# Against a greasy, acidic patch: mutations in an antibody facing a fungal reductase

Let's start with the chemical problem. Our target is 3-oxoacyl-[acyl-carrier-protein] reductase from Moniliophthora roreri, possibly shown as a single domain. The patch we care about mixes two characters. P37, L38, M59 and L61 are greasy, while D41, E48, E49, D63, E68 and D69 are acidic, with K42 as a lone positive charge among them. A binder has to satisfy both characters at once.

Every structure and every outcome you will hear about is a model's computation; nothing here has been measured.

The binder is an antibody Fv, with heavy chain HC and light chain LC. Residues are counted straight along each chain, not by an antibody numbering scheme. Residues without a chain label belong to the target.

Target sequence: MSESGIALVTGAGQGIGRAIAIQLARDGFDVALNDIPLNSDKLNAVCEEVKSIGRKSAMFLGDVSAEEDVKAMVEGVVKEWGELNVMVANAGIAKYAPITESTPPTLPLFYLPRR

Starting binder: VH: DVQLQESGPSLVKPSQTLSLTCSVTGDSITGHLWSWIRKFPGNRLEYMGYVLNDKRRYYNPSLKSRISITRDTSKNQYYLDLNSVTTEDTATYYCANLGNDYWGQGTLVTVSA VL: DIVLTQSPATLSVTPGNSVSLSCRASQSVDSYLHWYQQKSHESPRLLIKYSDRLASGIPSRFRGRGRGTRFRLSINSVETEDFGMYFCQQVDSSPRTFGGGTKLEIK

The predicted pose of the binder on its target:
């Protein structure tokens, strides 16, 4: 069971996205991971690392520049894990009610990096 | 447990299309990457490509427009089509999942007149 | 394409002794390198993931290490079932590529 909630990190296979995913796992989140299919091996490495920390993780491959991929990804996370509490795009973190309830195209993405 | 099984002809004539099926049991193919890999005589392995869904596929540039990898979620199968084969396409063909921890047993396809 | 050069091409060993196999990449692949074993008439079997992570069900006598362009697979106290081909694969860049293999055979 998740201690802190369910997070989805896009572009999570490398760089800042990977670092955020790992830190969220250390903070007690179960972490859903997204990247494009071309980066799937790198994303899988992060997925295994989150699991080794003791949290649940799964991969949701897709291109965040494609609206239908984003919709399918968010719907998939909510369907499989029941909710989505935090979504981190490549530019930041958003903390608000389940994203599937959002109608406005406003994407207030905030990253709150803590230890 | 996830299992993969290749099926198809063992002999194909030059210029024809090599068509193989990978049957997957123990998990749904939806939402996962599924690959084809081949091993030539002399132990050279080549990653051929993968399919995720109708819009997301990858093909090794060495195969260019000769290759197509498709899937049928209702049959839980995915497919390799390799067009215009030559004797240089003689190899053992494997299907495998992302991470390469599940492989089919391989099927030898010989291209010969 | 990233070229992986495995050495030696063949390695003869008496069971009970230890060996180390080399894989060199033509450019950095960071830690994104896997090792496989393939015995005659079998499918490849994943041994080591991401340079140094032991795959499920693989005995601890297998150990991987390396980063960047130089990687090694060690087998401590080789057993008779260990004889066969060993391949490295990089998964850093597309196309994913394999090394030419090292044949481990009985001395």
């Amino acid at each position: 069971m998740s201690e802190s909630g369910i997070a989805l990190v896009t572009g999570a296979g490398q760089g800042i996205g990977r670092a955020i995913a790992i830190q969220l796992a250390r903070d007690g989140f179960d972490v859903a991971l997204n990247d494009i299919p071309l980066n799937s091996d790198k994303l899988n490495a992060v997925c295994e690392e989150v699991k080794s920390i003791g949290r649940k993780s799964a991969m949701f491959l897709g291109d965040v520049s494609a609206e239908e991929d984003v919709k399918a990804m968010v719907e998939g996370v909510v369907k499989e894990w029941g909710e989505l509490n935090v979504m981190v795009a490549n530019a930041g973190i958003a903390k608000y009610a389940p994203i599937t309830e959002s109608t406005p195209p406003t994407l207030p993405l905030f990253y709150l990096p803590r230890r | 447990d996830v299992q993969l099984q290749e099926s198809g002809p063992s002999l194909v004539k030059p210029s024809q299309t090599l068509s193989l099926t990978c049957s997957v049991t123990g998990d749904s193919i939806t939402g996962h990457l599924w690959s084809w890999i081949r091993k030539f005589p002399g132990n050279r392995l080549e990653y051929m490509g993968y399919v995720l869904n109708d819009k997301r596929r990858y093909y090794n540039p060495s195969l260019k427009s000769r290759i197509s990898i498709t899937r049928d979620t209702s049959k839980n199968q995915y497919y390799l089509d390799l067009n215009s084969v030559t004797t240089e396409d003689t190899a053992t063909y494997y299907c495998a999942n992302l991470g390469n921890d599940y492989w089919g047993q391989g099927t030898l396809v010989t291209v010969s007149a | 394409d990233i070229v992986l050069t495995q050495s030696p091409a063949t390695l003869s060993v008496t069971p009970g002794n230890s060996v180390s196999l080399s894989c060199r990449a033509s450019q950095s692949v960071d830690s994104y390198l896997h090792w496989y074993q393939q015995k005659s008439h079998e499918s490849p079997r994943l041994l080591i993931k991401y340079s140094d992570r032991l795959a499920s069900g693989i005995p601890s006598r297998f150990r991987g290490r390396g980063r960047g362009t130089r990687f090694r697979l060690s087998i401590n106290s080789v057993e008779t079932e260990d004889f066969g081909m060993y391949f490295c694969q990089q998964v850093d860049s597309s196309p994913r590529t394999f090394g030419g293999g090292t044949k481990l055979e009985i001395k």

## HC L33G and HC R56Y

Our first candidate changes CDR-H1 and CDR-H2. With L33G and R56Y applied, predicted binding is presumably reduced, so the start stays the best design so far. HC L33 packs on L61; glycine has no side chain to do that. HC R56 packs on P37 and forms a salt bridge with D69. Y56 keeps P37, adds G62 and hydrogen-bonds to the backbone of D63, but the charge pairing is gone. That loss may matter on so acidic a surface, though the pair can't be separated.

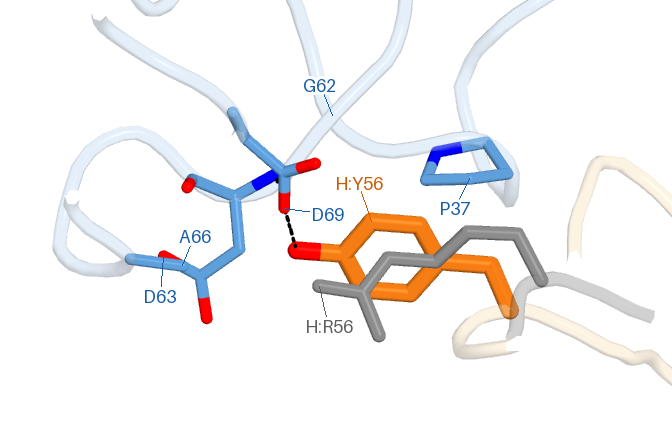
HC R56Y, with the old side chain in gray, the new one in orange and target residues P37, G62, D63, A66 and D69 in blue. The close-ups each come from a single predicted structure, whose polar contacts are dashed; the discussion ignores those that don't recur across predictions.

## HC Y50M and HC L52G

Both positions are in CDR-H2. Tagged Y50M and L52G, the binder is now predicted to bind the target less readily, and the candidate is dropped. HC Y50 packs on P37 and hydrogen-bonds to the backbone of L38; M50 keeps only the packing, as we might expect without a hydroxyl. HC L52 loses its packing on L61 when it becomes glycine. LC R53 also loses its hydrogen bond to the backbone of A45.

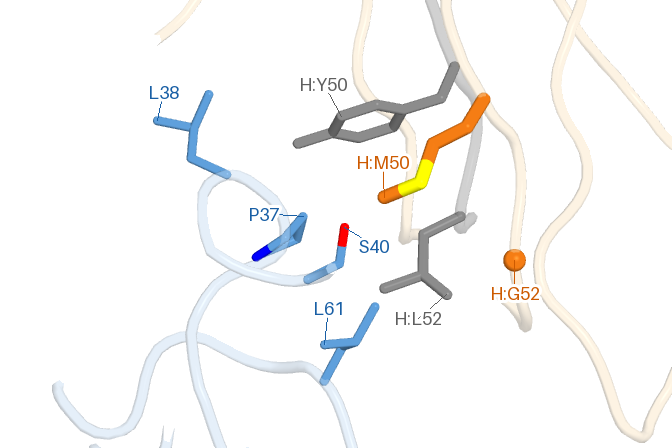
HC Y50M and HC L52G, drawn with target residues P37, L38, S40 and L61.

## HC Y58Q and HC L98P

Now one mutation in CDR-H2 and one in CDR-H3. The predicted grip of the Y58Q and L98P variant on the target loosens, and the best design so far is unchanged. HC Y58 packs on L38, where Q58 makes only faint contact. HC L98 packs on S40 and M59, and P98 holds neither steadily. HC R56 gains a salt bridge with D63, evidently not enough to compensate. Perhaps the greasy contacts are the costlier loss.

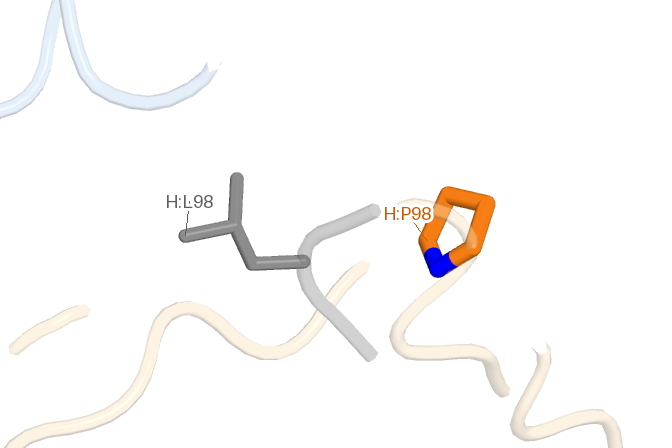
HC L98P, with the old binder laid onto the new pose and no target residue close enough to be drawn.

## HC R56H and LC Y32Q

Introduce R56H in CDR-H2 and Y32Q in CDR-L1, and what you get is a large predicted decline in binding. We keep the best design so far. There, HC R56 packs on P37 and pairs with D69, while LC Y32 packs on K42. For the variant, the model settles on no trustworthy arrangement, so we have no new contacts to read. Glutamine does lack tyrosine's aromatic ring, which may weaken the cover over K42, but we can't assign blame.

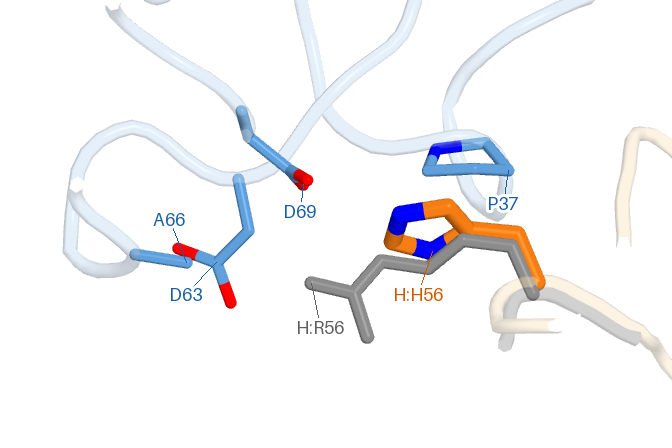
HC R56H, with the variant laid onto the earlier design's pose, beside target residues P37, D63, A66 and D69.

## HC L33A and LC D92A

Here CDR-H1 and CDR-L3 both receive alanine. With L33A and D92A applied, predicted binding is presumably much reduced, and the candidate goes no further. HC L33 packs on L61. LC D92 forms a salt bridge with K42, and its backbone hydrogen-bonds to the same residue. Again, the new pose can't be trusted. Alanine is smaller than leucine and carries no charge to answer K42, so either change could plausibly hurt.

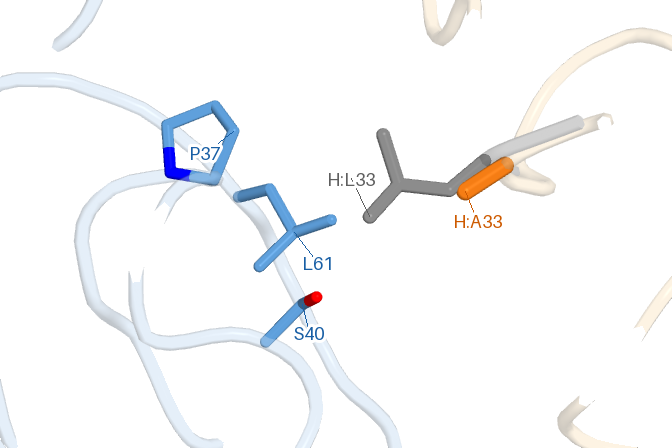
HC L33A, with the variant laid onto the earlier design's pose, beside target residues P37, S40 and L61.

## LC Y50W and LC S94D

We stay on the light chain, in CDR-L2 and CDR-L3. Tagged Y50W and S94D, the binder is now predicted to bind the target less readily, and the best design so far holds. LC Y50 packs on D41, N44 and A45 and hydrogen-bonds to N44 and to the backbones of D41 and A45. W50 keeps the D41 backbone bond and packs on N44, A45 and E48, but loses the other hydrogen bonds. LC S94 only grazes L38; D94 packs on it. Adding an acid to a binder facing an acidic patch may be unhelpful.

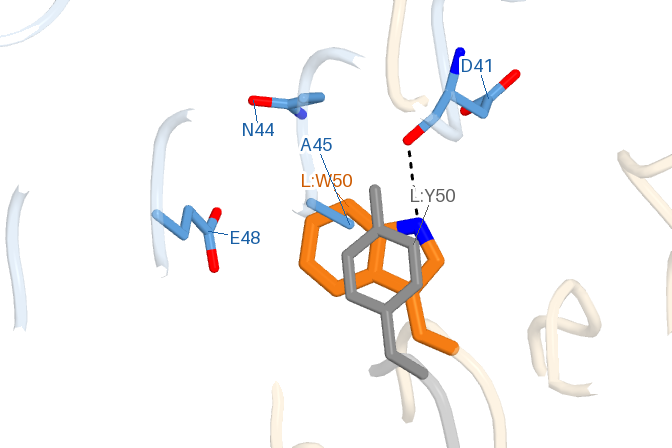
LC Y50W, drawn with target residues D41, N44, A45 and E48.

## HC R56H and LC S94H

R56H returns, this time with a CDR-L3 partner. The predicted grip of the R56H and S94H variant on the target tightens, and this becomes the best design so far. H56 still packs on P37 and trades the salt bridge with D69 for a hydrogen bond. LC H94 now packs on L38 and hydrogen-bonds to its backbone, where serine did little. Histidine's larger, aromatic side chain probably helps there. HC L52 also picks up P37.

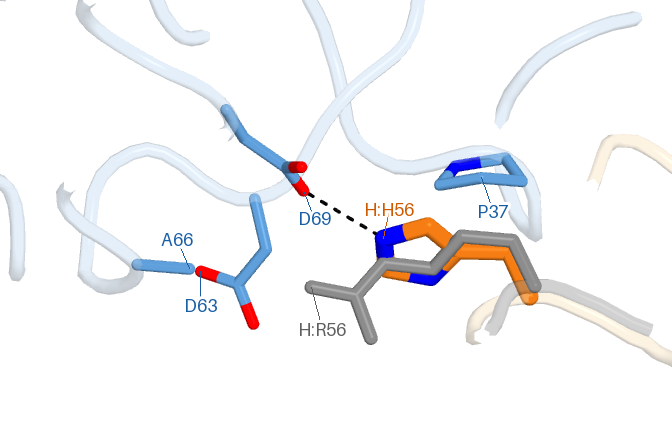
HC R56H, drawn with target residues P37, D63, A66 and D69.

## HC L98G and LC R53K

Introduce L98G in CDR-H3 and R53K in CDR-L2, and what you get is a large predicted decline in binding. The candidate is set aside. In the best design so far, HC L98 packs on S40 and M59. LC R53 bridges to E48 and E49 and hydrogen-bonds to the backbone of A45. No dependable pose emerges for the variant. Glycine removes a whole side chain, a likely problem, but lysine changes at the same time.

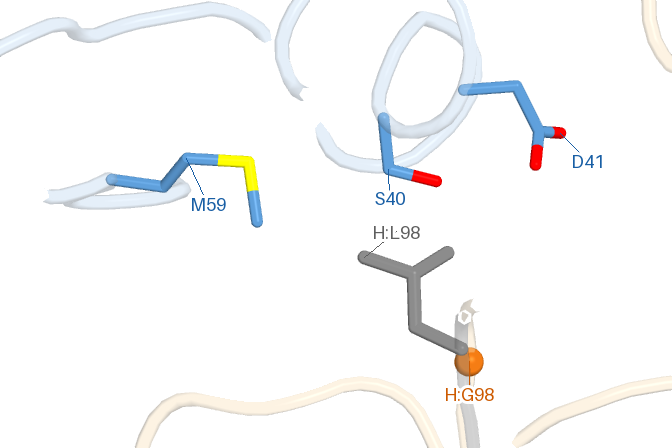
HC L98G, with the variant laid onto the earlier design's pose, beside target residues S40, D41 and M59.

## LC S51A and LC R53K

R53K comes back with a CDR-L2 neighbor. With S51A and R53K applied, predicted binding is presumably maintained, and with no gain the best design so far stays put. LC S51 touches nothing steadily, before or after. K53 gives up the bridges to E48 and E49 and the bond to A45, leaving only a weak contact with E48. The contacts alone don't explain why so little changes. It does suggest that R53K need not be what sank the previous candidate.

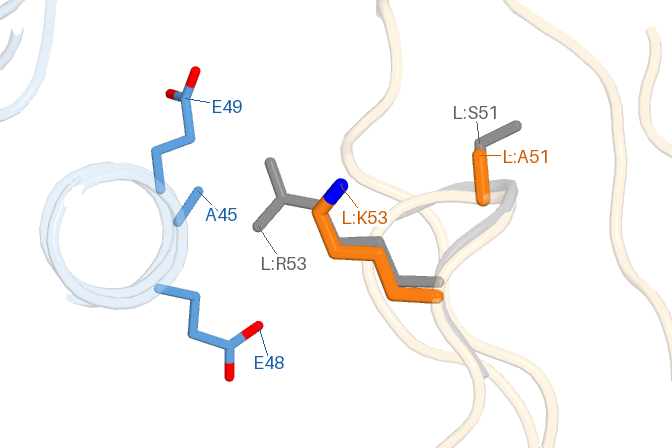
LC R53K and LC S51A, drawn with target residues A45, E48 and E49.

## HC K55H and LC D92Y

One mutation falls in CDR-H2, the other in CDR-L3. Tagged K55H and D92Y, the binder is now predicted to bind the target less readily, so it isn't carried forward. HC K55 forms a salt bridge with E68; H55 finds no steady partner. LC Y92 keeps the backbone hydrogen bond to K42 and packs on it, but the salt bridge is lost. LC R53 also lets go of E49. Lost charge pairing is a reasonable suspect.

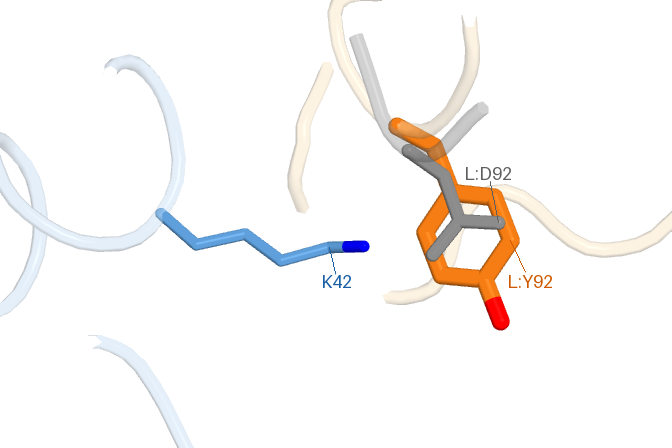
LC D92Y, drawn with target residue K42.

## HC L98N and LC S31I

Next come CDR-H3 and CDR-L1. The predicted grip of the L98N and S31I variant on the target tightens, and we have a new best design so far. The contacts don't tell us why. HC L98 packs on S40 and M59, whereas N98 only brushes S40, D41 and M59. LC position 31 has no steady contact with either residue.

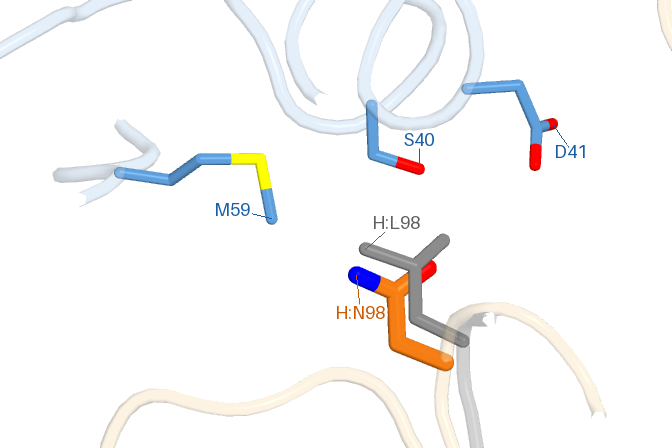
HC L98N, drawn with target residues S40, D41 and M59.

## HC Y58F and LC Y50K

Two tyrosines change, in CDR-H2 and CDR-L2. Introduce Y58F and Y50K, and what you get is a large predicted decline in binding; the best design so far survives. HC Y58 packs on L38. LC Y50 packs on D41, N44, A45 and E48 and hydrogen-bonds to N44 and to the backbone of D41. The variant's pose is too uncertain to read. Lysine brings a charge but no aromatic ring, which may be a poor trade.

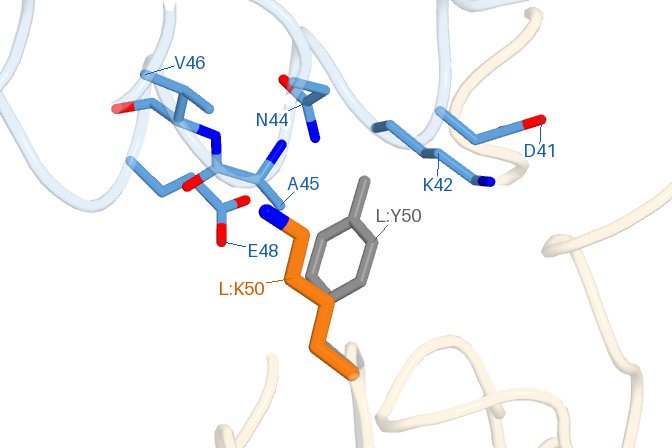
LC Y50K, with the variant laid onto the earlier design's pose, beside target residues D41, K42, N44, A45, V46 and E48.

## HC K55R and LC R96K

Here are two swaps of one basic residue for another, in CDR-H2 and CDR-L3. With K55R and R96K applied, predicted binding is presumably enhanced, and this candidate takes over as the best design so far. HC K55 has no steady contact in the design it replaces, while R55 forms salt bridges with both E68 and D69. That new charge pairing is a likely contributor. LC K96 keeps the salt bridge with D41, and HC Y50 adds packing on L38.

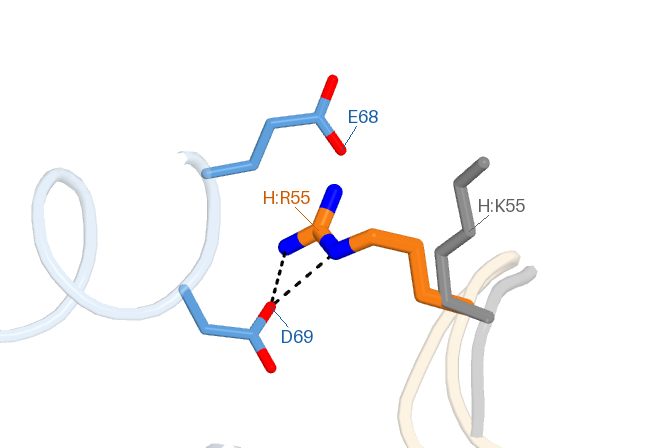
HC K55R, drawn with target residues E68 and D69.

## LC K49N and LC V91N

These sit in the light-chain framework and CDR-L3. Tagged K49N and V91N, the binder is now predicted to bind the target far less readily, and it is dropped. LC K49 forms a salt bridge with E48 that neutral asparagine cannot, leaving a marginal contact. N91 still packs on D41, as valine does. LC H34 and LC Y50 gain hydrogen bonds to D41, but LC K96 loses its salt bridge there and LC R53 its bond to the A45 backbone. Weaker charge pairing may be the cost.

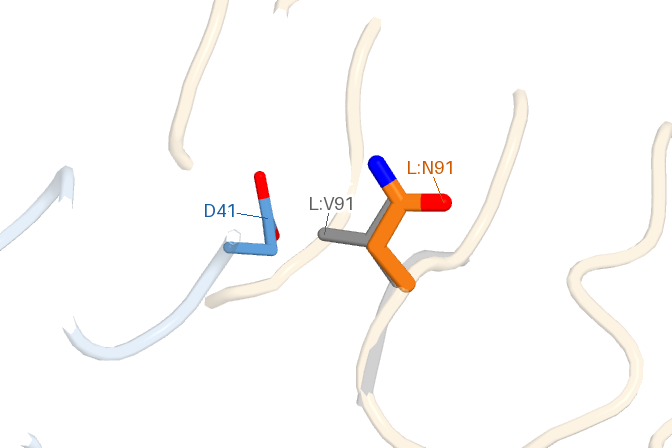
LC V91N, drawn with target residue D41.

## HC Y50W and LC D92N

Back to CDR-H2 and CDR-L3. The predicted grip of the Y50W and D92N variant on the target neither tightens nor loosens, so the best design so far remains. HC W50 still packs on P37 and L38 but loses the hydrogen bond to the L38 backbone. LC N92 keeps its backbone bond to K42 and replaces the salt bridge with a side-chain hydrogen bond. LC H94 loses its bond to L38. Retained aromatic packing may offset some of this.

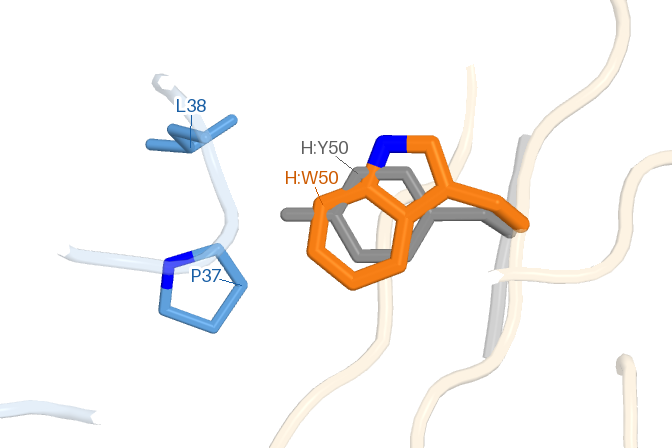
HC Y50W, drawn with target residues P37 and L38.

## HC Y58E and LC H94R

Introduce Y58E in CDR-H2 and H94R in CDR-L3, and what you get is a predicted decline in binding. The best design so far is retained. Both new residues still pack on L38, and LC R94 keeps the hydrogen bond to its backbone. What disappears is HC Y50's bond to that backbone. An added acid at HC 58 may also sit poorly against so acidic a target.

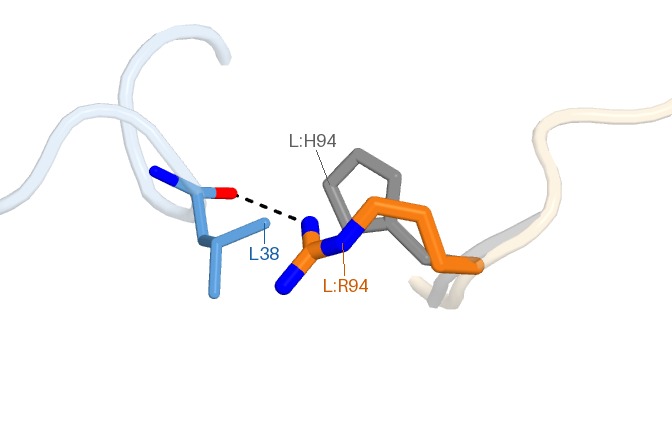
LC H94R, drawn with target residue L38.

## The final design

So the design carrying HC K55R, R56H and L98N with LC S31I, S94H and R96K is our overall best, predicted to bind far better than the start. In its final model, HC N98 hydrogen-bonds to S40.

Final binder: VH: DVQLQESGPSLVKPSQTLSLTCSVTGDSITGHLWSWIRKFPGNRLEYMGYVLNDRHRYYNPSLKSRISITRDTSKNQYYLDLNSVTTEDTATYYCANNGNDYWGQGTLVTVSA VL: DIVLTQSPATLSVTPGNSVSLSCRASQSVDIYLHWYQQKSHESPRLLIKYSDRLASGIPSRFRGRGRGTRFRLSINSVETEDFGMYFCQQVDSHPKTFGGGTKLEIK

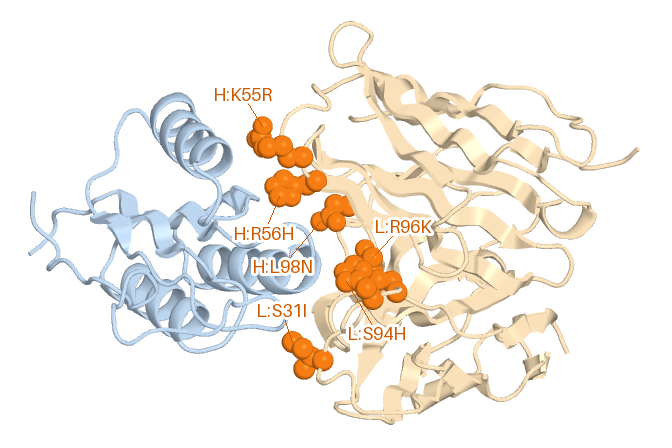
The whole final complex, with the target pale blue, the binder pale orange and the side chains that differ from the start shown as orange spheres.

## What this target wants from a binder

The predictions favor greasy or aromatic side chains over P37, L38 and L61. Keep leucine at HC 33 and HC 52, and tyrosine at HC 58: every replacement tried there came in a losing pair. HC 50 seems to tolerate tryptophan better than methionine, though their partners differed.

Around the acids, they favor basic residues: arginine at HC 55 for E68 and D69, lysine at LC 49 for E48, and lysine or arginine at LC 96 for D41. Histidine at HC 56 appears in both a losing and a winning pair, so its value depends on company.

For K42, keep LC Y32, and at LC 92 choose aspartate, or perhaps asparagine; alanine and tyrosine both sat in losing pairs. Tyrosine suits LC 50 better than tryptophan or lysine did, and histidine looks promising at LC 94.

HC 98 is the puzzle: asparagine arrived with a gain, glycine and proline with losses, and the contacts don't settle why. Avoid trimming side chains to glycine or alanine where they touch the target, and be wary of adding acids. Since every mutation here traveled with another, treat each of these as a lead, not a verdict.